Student: The target is a DegV family protein from Bacillota: MELAIRVITDSACDLPPEFFTTHGIKFASLAVTFPDRTFTDGVDLTRAEFYTRLAAGGALPMTAQPSPHAFAGLLREALVEADEVIVITLSSGLSGTWESACAAKATFSAEEQNRIFLVDSRSASTGEGLLVLRAARLAEAGESGAGIAAMLEKERAHLASIFTVDTLENLRKGGRINRIQAFLGTVLEIKPVFELDAAGRIAVREKIRGRRKAVRRLLEIMAEEGKNLAAQVVGIAHGHVAEAAEELAQAIRERFRVREVVTGEISATIGTHTGPGCLAVFFAR

The starting minibinder is: DDFNYDVELISEEDYDGYDVDTYKFTDVDDDDDDNFHLVFIFKYKDDPNLIDVAYVDYDGDDVDIVIKQIPVDNADDVDVEELFEIGRQ

Here is the predicted structure of the unmutated complex.
């Protein structure tokens, strides 16, 4: 059987695993390096194992984008089995993943390159996942690769990616905040609310005192900025706090009556930086 | 002309190269329990002539933080009320 379009992403796409199987989505893995070994994210490192290792303390793992060689392998397989290929990657503002995909595409013939469409999501986790899911559904509806890429590039400009972290430890260990900031954040119970900006980079939006208030603020931002939320598929991502994520999902369904909620557990690549307890919402504004 | 705050030392901590003193300032005429100011004095263990001061104000759920580095004659003998007034400028 031949496909019209193969959808490819990376291991920072936190769609539930069944979506990958159902829609035939393939992915390139980022590498996650702890002091004792390197793992291939989404292949030999489970979310549970990752968060167990992270909770044990010590140095943060290092992460690395998939190589151009890894993307080239996926592209070669996809060009055999599909007429066109669309690749949606982790934000170029956060990782070299998009550049690796671009480098891989450049190794193909001009004729083959005309069948490969690359999209920088400018998002991460379940936000990247919403664009991947959108691409898969458009492909199943008969849209062309060029048409899908154009639609996603337009839609990513309106994708809100809003999140709060439960611990400042990962930011401190990663050098994103200094000792005074870490001390104050801890003793004052400050939970920053972040967003991804237009370039897909992390920006501080607000500083909220208290976890429950910060999570409530995510809902208030959705209410203030969401556009026709009842018609949307919205995303939730969580750093190994499934019960809190389900409570947030239920609150979103009750308040906004969205068409669908997609909840993902944050992969090691993103979770290294956001830490356990991160909660994120993704929606169109 | 009068300083109209209750001042309370609420913490003394050892933190990563600092001795940190925390003071709470409460307006004596304000009956709102959520309206107070915190002043954190970060005293460098290896430099008695320099402090970092963090001024923390609460307004309901919002927190406003300003951090200033201040040269001093002796970090162990600072005028906390004077430091508070500096932060209000």
């Amino acid at each position: 059987m031949e496909l019209a379009i193969r959808v490819i992403t990376d291991s920072a796409c936190d769609l539930p695993p069944e979506f990958f199987t159902t829609h035939g989505i393939k992915f390139a893995s980022l590498a996650v390096t702890f002091p004792d070994r390197t793992f291939t994210d989404g292949v030999d490192l489970t979310r549970a194992e990752f968060y167990t290792r992270l909770a044990a303390g010590g140095a943060l793992p290092m992460t690395a984008q998939p190589s151009p060689h890894a993307f080239a392998g996926l592209l070669r397989e996809a060009l055999v089995e599909a007429d066109e290929v669309i690749v949606i990657t982790l934000s170029s503002g956060l990782s070299g993943t998009w550049e690796s995909a671009c480098a891989a595409k450049a190794t193909f013939s001009a004729e083959e390159q005309n069948r490969i469409f690359l999209v920088d999501s400018r998002s991460a986790s379940t936000g990247e996942g919403l664009l991947v899911l959108r691409a898969a559904r458009l492909a199943e509806a008969g849209e062309s690769g060029a048409g899908i890429a154009a639609m996603l590039e337009k839609e990513r400009a309106h994708l809100a990616s809003i999140f709060t972290v439960d611990t400042l430890e990962n930011l401190r260990k990663g050098g994103r905040i200094n000792r005074i900031q870490a001390f104050l954040g801890t003793v004052l119970e400050i939970k920053p609310v972040f967003e991804l900006d237009a370039a897909g980079r992390i920006a501080v939006r607000e500083k909220i005192r208290g976890r429950r208030k910060a999570v409530r603020r995510l809902l208030e931002i959705m209410a203030e900025e969401g556009k026709n939320l009842a018609a949307q598929v919205v995303g939730i991502a969580h750093g190994h706090v499934a019960e809190a994520a389900e409570e947030l999902a239920q609150a979103i369904r009750e308040r906004f009556r969205v068409r669908e909620v997609v909840t993902g557990e944050i992969s090691a690549t993103i979770g290294t930086h956001t830490g356990p307890g991160c909660l994120a919402v993704f929606f169109a504004r | 002309d009068d300083f109209n705050y209750d001042v309370e030392l609420i913490s003394e901590e050892d933190y990563d190269g600092y001795d940190v003193d925390t003071y709470k300032f409460t307006d004596v005429d304000d009956d709102d329990d959520d309206n107070f100011h915190l002043v954190f004095i970060f005293k460098y263990k290896d430099d008695p002539n320099l402090i970092d001061v963090a001024y923390v104000d609460y307004d309901g759920d919002d927190v406003d933080i300003v951090i200033k580095q201040i040269p001093v004659d002796n970090a162990d003998d600072v005028d906390v009320e004077e430091l508070f007034e500096i932060g209000r400028q």

Every structure and every verdict on binding here comes from prediction, not measurement.

The first trial makes Y15W and D16R in the binder. Y15, on strand 1, lies against target R179 and F183 and hydrogen-bonds to the R179 backbone. Loop residue D16 holds R179 through a salt bridge and a backbone hydrogen bond. Would this variant be predicted to bind more weakly than the start, or more strongly?

Tutor: More weakly, most likely, so the start remains the incumbent. The variant has no reliable bound structure. Placing a positive charge beside target R179 plausibly turns attraction into repulsion, though the bulkier tryptophan may contribute.

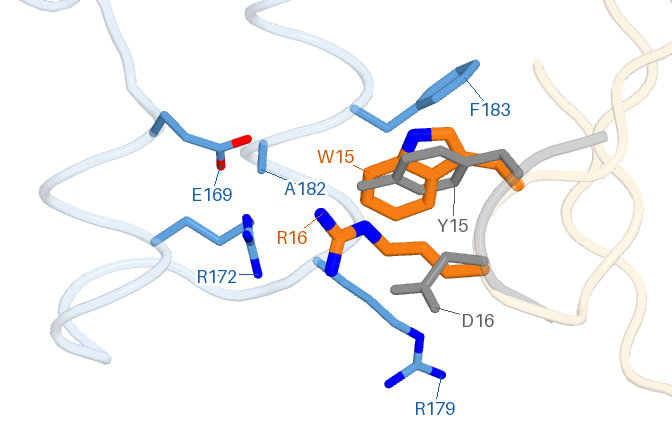
Binder mutations Y15W and D16R near target R179 and F183, with old side chains gray, new ones orange and target residues blue. Dashes in these pictures mark polar contacts in a single prediction; the discussion ignores those that don't recur across predictions.

Student: Next come E13R and F42V. Binder E13, on strand 1, touches target F183, while F42, on strand 3, meets the target's helical I180, F183 and L184. Does the pair reduce predicted binding?

Tutor: Yes, sharply, and the binder's placement becomes uncertain. Valine may be too short to cover that hydrophobic patch, but its effect cannot be separated from the charge reversal.

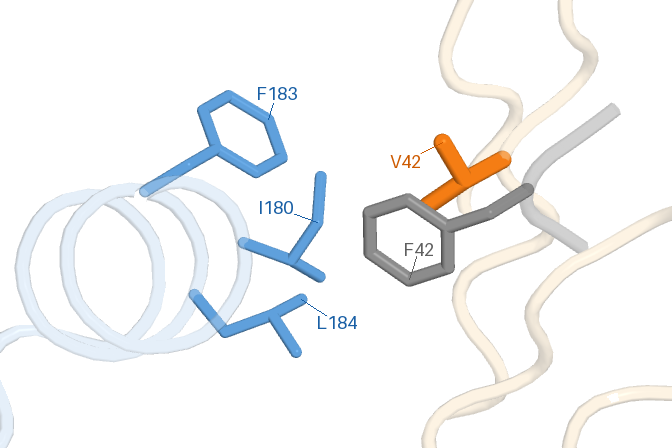
Binder mutation F42V with target I180, F183 and L184.

Student: Binder D16 pairs with target R179, and A54, on strand 4, sits against target L184. If we make D16E and A54D, do we lose predicted affinity?

Tutor: Yes, it falls steeply, and no convincing complex emerges. Burying an aspartate against leucine would be costly, since the charge loses water and gains no partner. The longer glutamate could also disturb the loop.

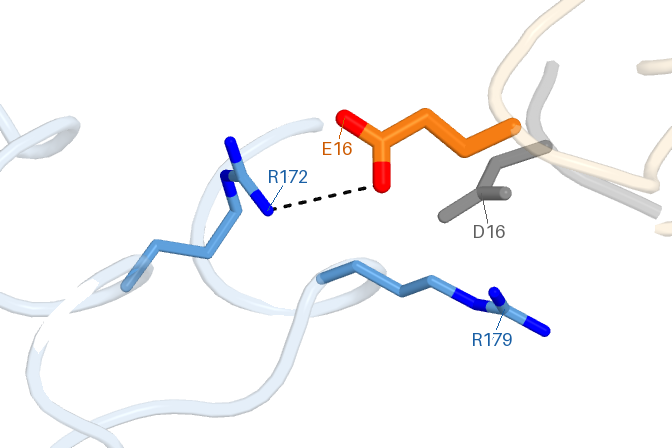
Binder mutation D16E with target R172 and R179.

Student: On binder strand 3, L38 grazes target L188, and F40 contacts target F183, L184, V187 and L188. Rate L38V with F40I: helps, hurts, or neutral?

Tutor: Hurts, by prediction, and the new contacts cannot be trusted. Both side chains shrink, which may leave the hydrophobic face of the target helix poorly covered.

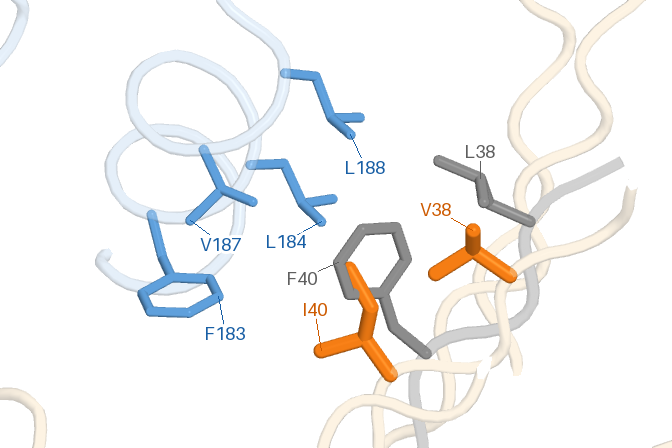
Binder mutations F40I and L38V with target F183, L184, V187 and L188.

Student: Does F40M alone, replacing the ring that meets that same patch, reduce the binder's computed affinity?

Tutor: Yes, it does, again without a dependable binding mode. Here the loss belongs to position 40. Methionine is hydrophobic too, so the broad, rigid shape of phenylalanine probably matters.

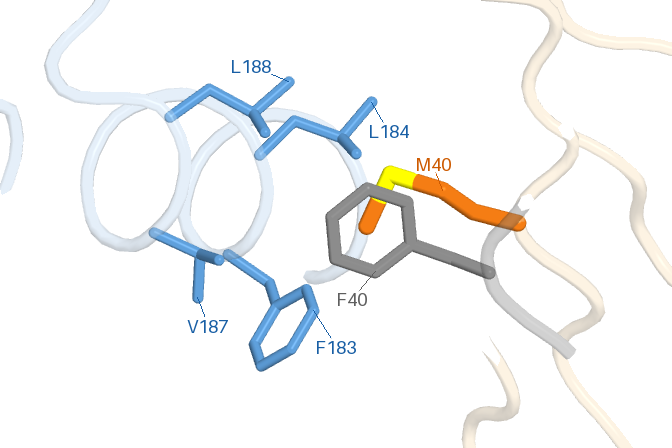
Binder mutation F40M with target F183, L184, V187 and L188.

Student: Now take F42L and Y58F. Binder F42 covers target I180, F183 and L184, and Y58, on strand 4, rests against target R209. Would one anticipate this variant binding less well than the incumbent?

Tutor: No, comparable binding is anticipated, and the incumbent stays. Binder L42 retains only target I180, while F58 still meets target R209. Leucine apparently supplies enough hydrophobic bulk, and the tyrosine hydroxyl seems dispensable.

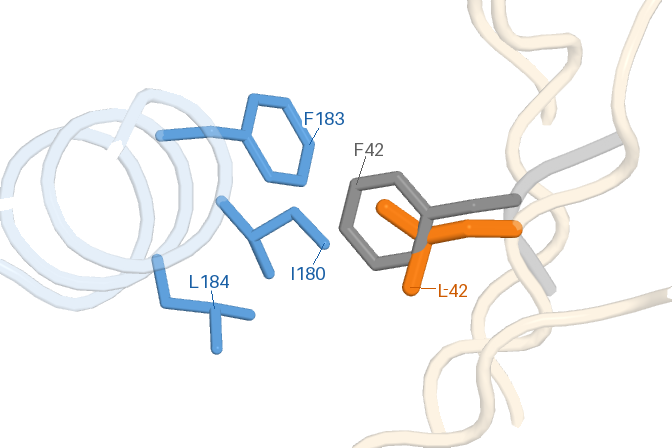
Binder mutation F42L with target I180, F183 and L184.

Student: Binder E13 touches target F183, and V63, on strand 5, touches target R209. With E13L and V63A, would modelled binding be weaker or stronger?

Tutor: Weaker, most likely, with no settled arrangement on the target. Alanine may give up useful packing, or leucine may suit position 13 poorly; this trial cannot say which.

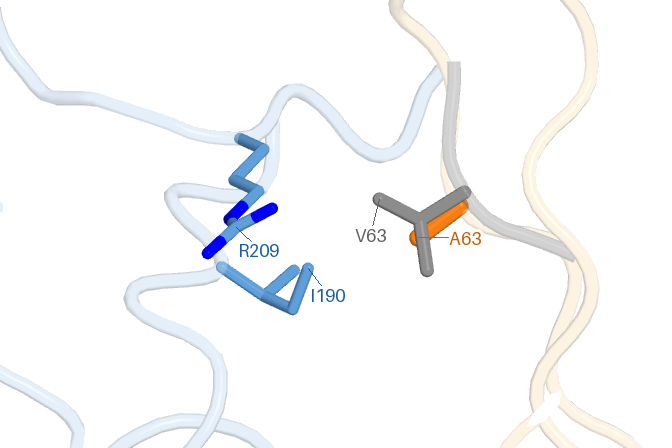
Binder mutation V63A with target I190 and R209.

Student: Binder Y58 leans on target R209, whereas I70, on strand 5, has no lasting target contact. Do Y58I and I70L reduce predicted binding?

Tutor: No, they increase it, and both enter the new incumbent. Binder I58 only brushes target L188 and R209, and L70 still has no consistent partner. These contacts do not explain the gain, and neither mutation can take sole credit.

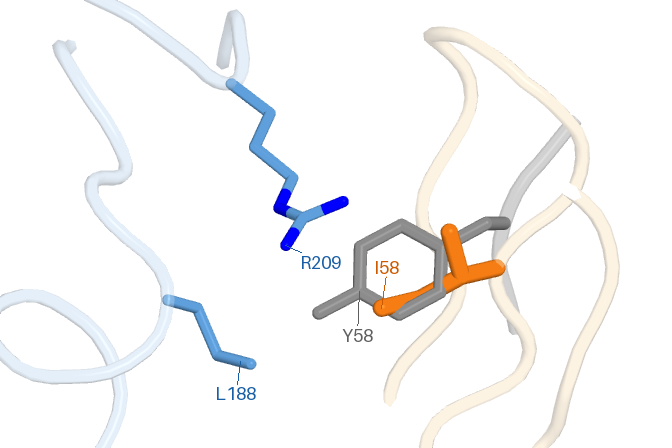
Binder mutation Y58I with target L188 and R209.

Student: Binder Y15 contacts target R179 and F183, with a hydrogen bond to the R179 backbone. Binder I65, on strand 5, just reaches target L184, L188 and I190. If we make Y15M and I65W, do we lose affinity?

Tutor: No, predicted affinity is kept, though neither mutation is carried forward. M15 keeps the packing without the hydrogen bond, and W65 spreads across target Q181, L184, L188, I190 and K207. Binder I58 and D61 gain contacts with target R209, and binder V63 with target I190, while binder D16 loses its packing against target R179. Gains in one region may offset losses in the other.

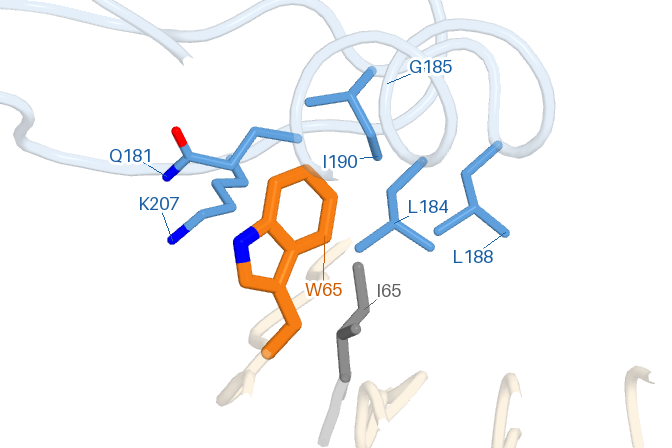
Binder mutation I65W with target Q181, L184, L188, I190 and K207.

Student: Binder Y15 and D16 both engage target R179, and Y15 also meets target F183. How would you rate Y15W with D16H: helps, hurts, or neutral?

Tutor: It hurts predicted binding. W15 touches only target F183. H16 keeps the backbone hydrogen bond to target R179, but the salt bridge and packing disappear. A looser hold on that arginine is the likely cause, and both mutations may share in it.

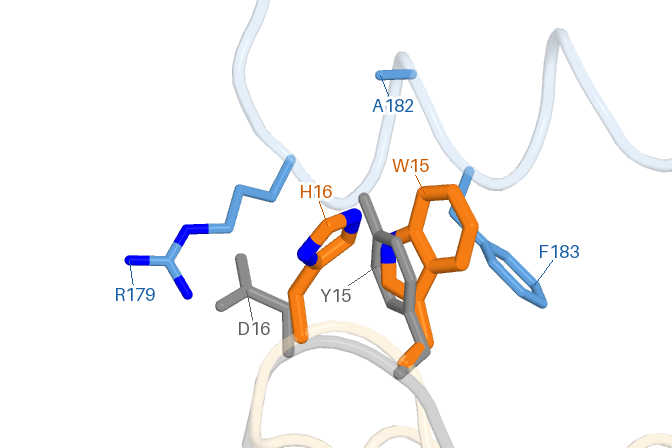
Binder mutations Y15W and D16H with target R179, A182 and F183.

Student: Binder F42 lies on target I180, F183 and L184, and D52, on strand 4, also touches I180. Do F42W and D52Q reduce expected affinity?

Tutor: Yes, greatly, leaving no trustworthy structure to inspect. Tryptophan may be too large for a space that accepts phenylalanine or leucine, although losing the aspartate could matter too.

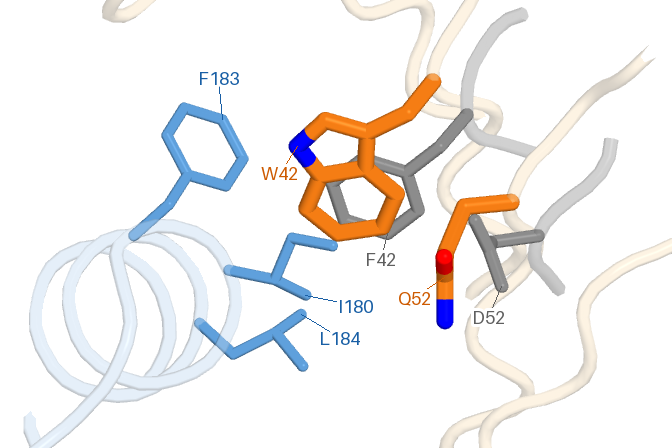
Binder mutations F42W and D52Q with target I180, F183 and L184.

Student: Binder I65 makes only glancing contact with target L184, L188 and I190. Would one anticipate I65Y binding less well than the incumbent?

Tutor: No, one would anticipate better binding, and it becomes the incumbent. Y65 settles against target Q181, L184, I190 and K207. Binder I58 now packs against target R209, binder D61 forms a backbone hydrogen bond with it, and binder V63 reaches target I190, though binder F42 loses target L184. The ring probably fills space that isoleucine leaves open. Tryptophan makes similar contacts, so Y15M may mask a benefit in that earlier trial.

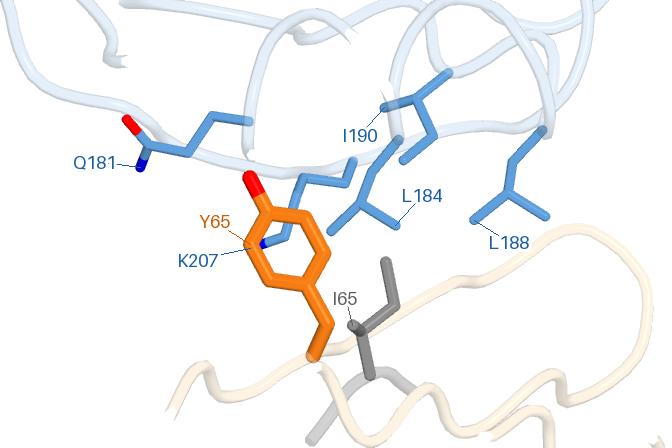
Binder mutation I65Y with target Q181, L184, L188, I190 and K207.

Student: Binder L70 has no persistent contact with the target. Would the L70F variant be expected to bind more weakly than the incumbent, or more strongly?

Tutor: Probably neither; the predictions are roughly equal, and leucine stays. F70 finds no stable partner either, presumably because it lies away from the interface.

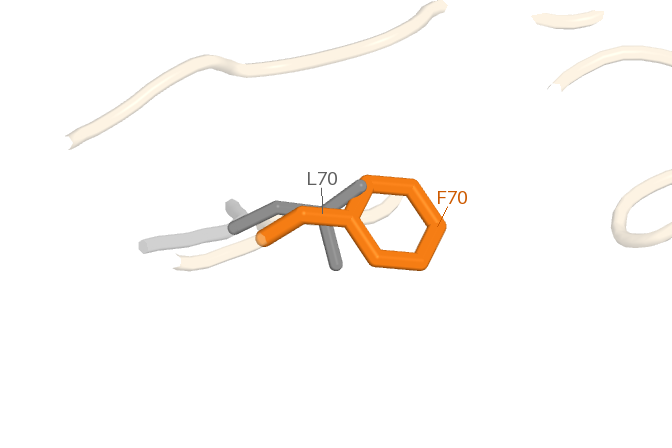
Binder mutation L70F, with no target residue close enough to be drawn.

Student: Binder V56, on strand 4, sits against target L188. Does V56Y reduce binding?

Tutor: Yes, predicted binding drops a long way. Y56 still touches target L188, and binder F42 regains target L184. However, binder D61 loses its backbone bond to target R209, binder D64 its salt bridge to target K207, and binder Y65 its contact with target Q181. The large ring may act as a wedge where valine already fits, shifting the neighboring strand.

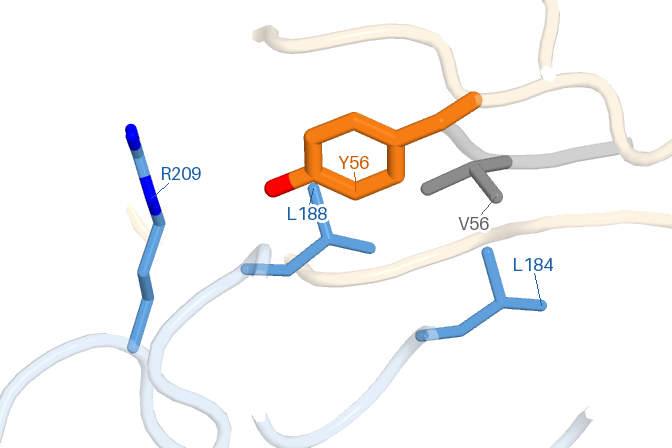
Binder mutation V56Y with target L184, L188 and R209.

Student: Binder V20, on strand 2, contacts target F183, and D62, on strand 5, skims target K207 and I208. If we make V20I and D62R, do we lose affinity?

Tutor: No, we gain a great deal in prediction, and both join the incumbent. I20 still meets target F183, and R62 lightly touches target E206, K207 and I208. Target K207 loses its packing with binder V63 and its salt bridge with binder D64. Isoleucine may fit more snugly, and arginine may be drawn toward target E206, but the contacts do not account for so large a gain or show which mutation supplies it.

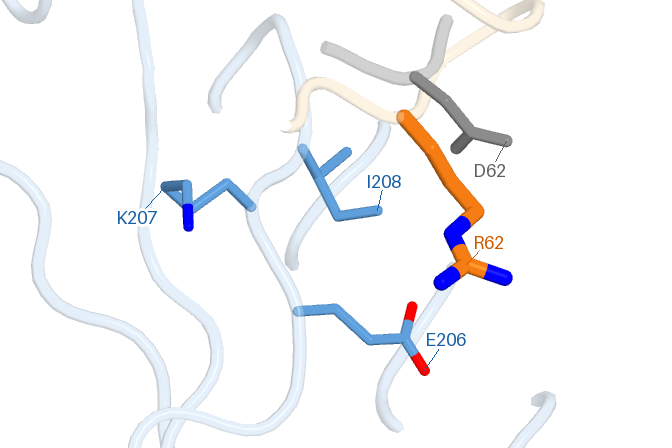
Binder mutation D62R with target E206, K207 and I208.

Student: Which design is best overall?

Tutor: The one carrying V20I, Y58I, D62R, I65Y and I70L, which has a confidently modelled interface and is predicted to bind far better than the start: DDFNYDVELISEEDYDGYDIDTYKFTDVDDDDDDNFHLVFIFKYKDDPNLIDVAYVDIDGDRVDYVIKQLPVDNADDVDVEELFEIGRQ

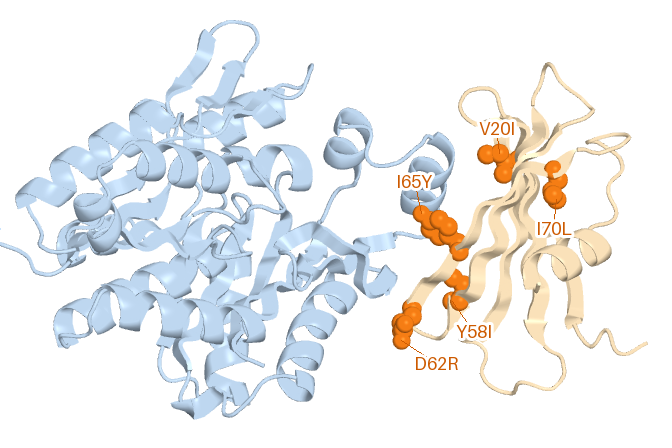
The whole final complex, with the target pale blue, the binder pale orange and side chains that differ from the start as orange spheres.

Student: So what does this target want from a binder?

Tutor: The predictions favor a sheet whose hydrophobic face covers target I180, F183, L184, V187 and L188. On the binder, that means phenylalanine at 40, phenylalanine or leucine at 42, small nonpolar residues at 54 and 56, and tyrosine at 65, reaching from the target's helix to its strands.

At the edges, they favor keeping binder D16 opposite target R179, although it is never changed alone, and backbone hydrogen bonds from binder D61 and V63 to target R209 and K207. Binder I20 with R62, and I58 with L70, are supported only as pairs.

They argue most directly against methionine at binder position 40 and a bulky tyrosine at 56. Paired mutations also caution against valine or tryptophan at 42, aspartate at 54, tryptophan at 15 and giving up the salt bridge at 16.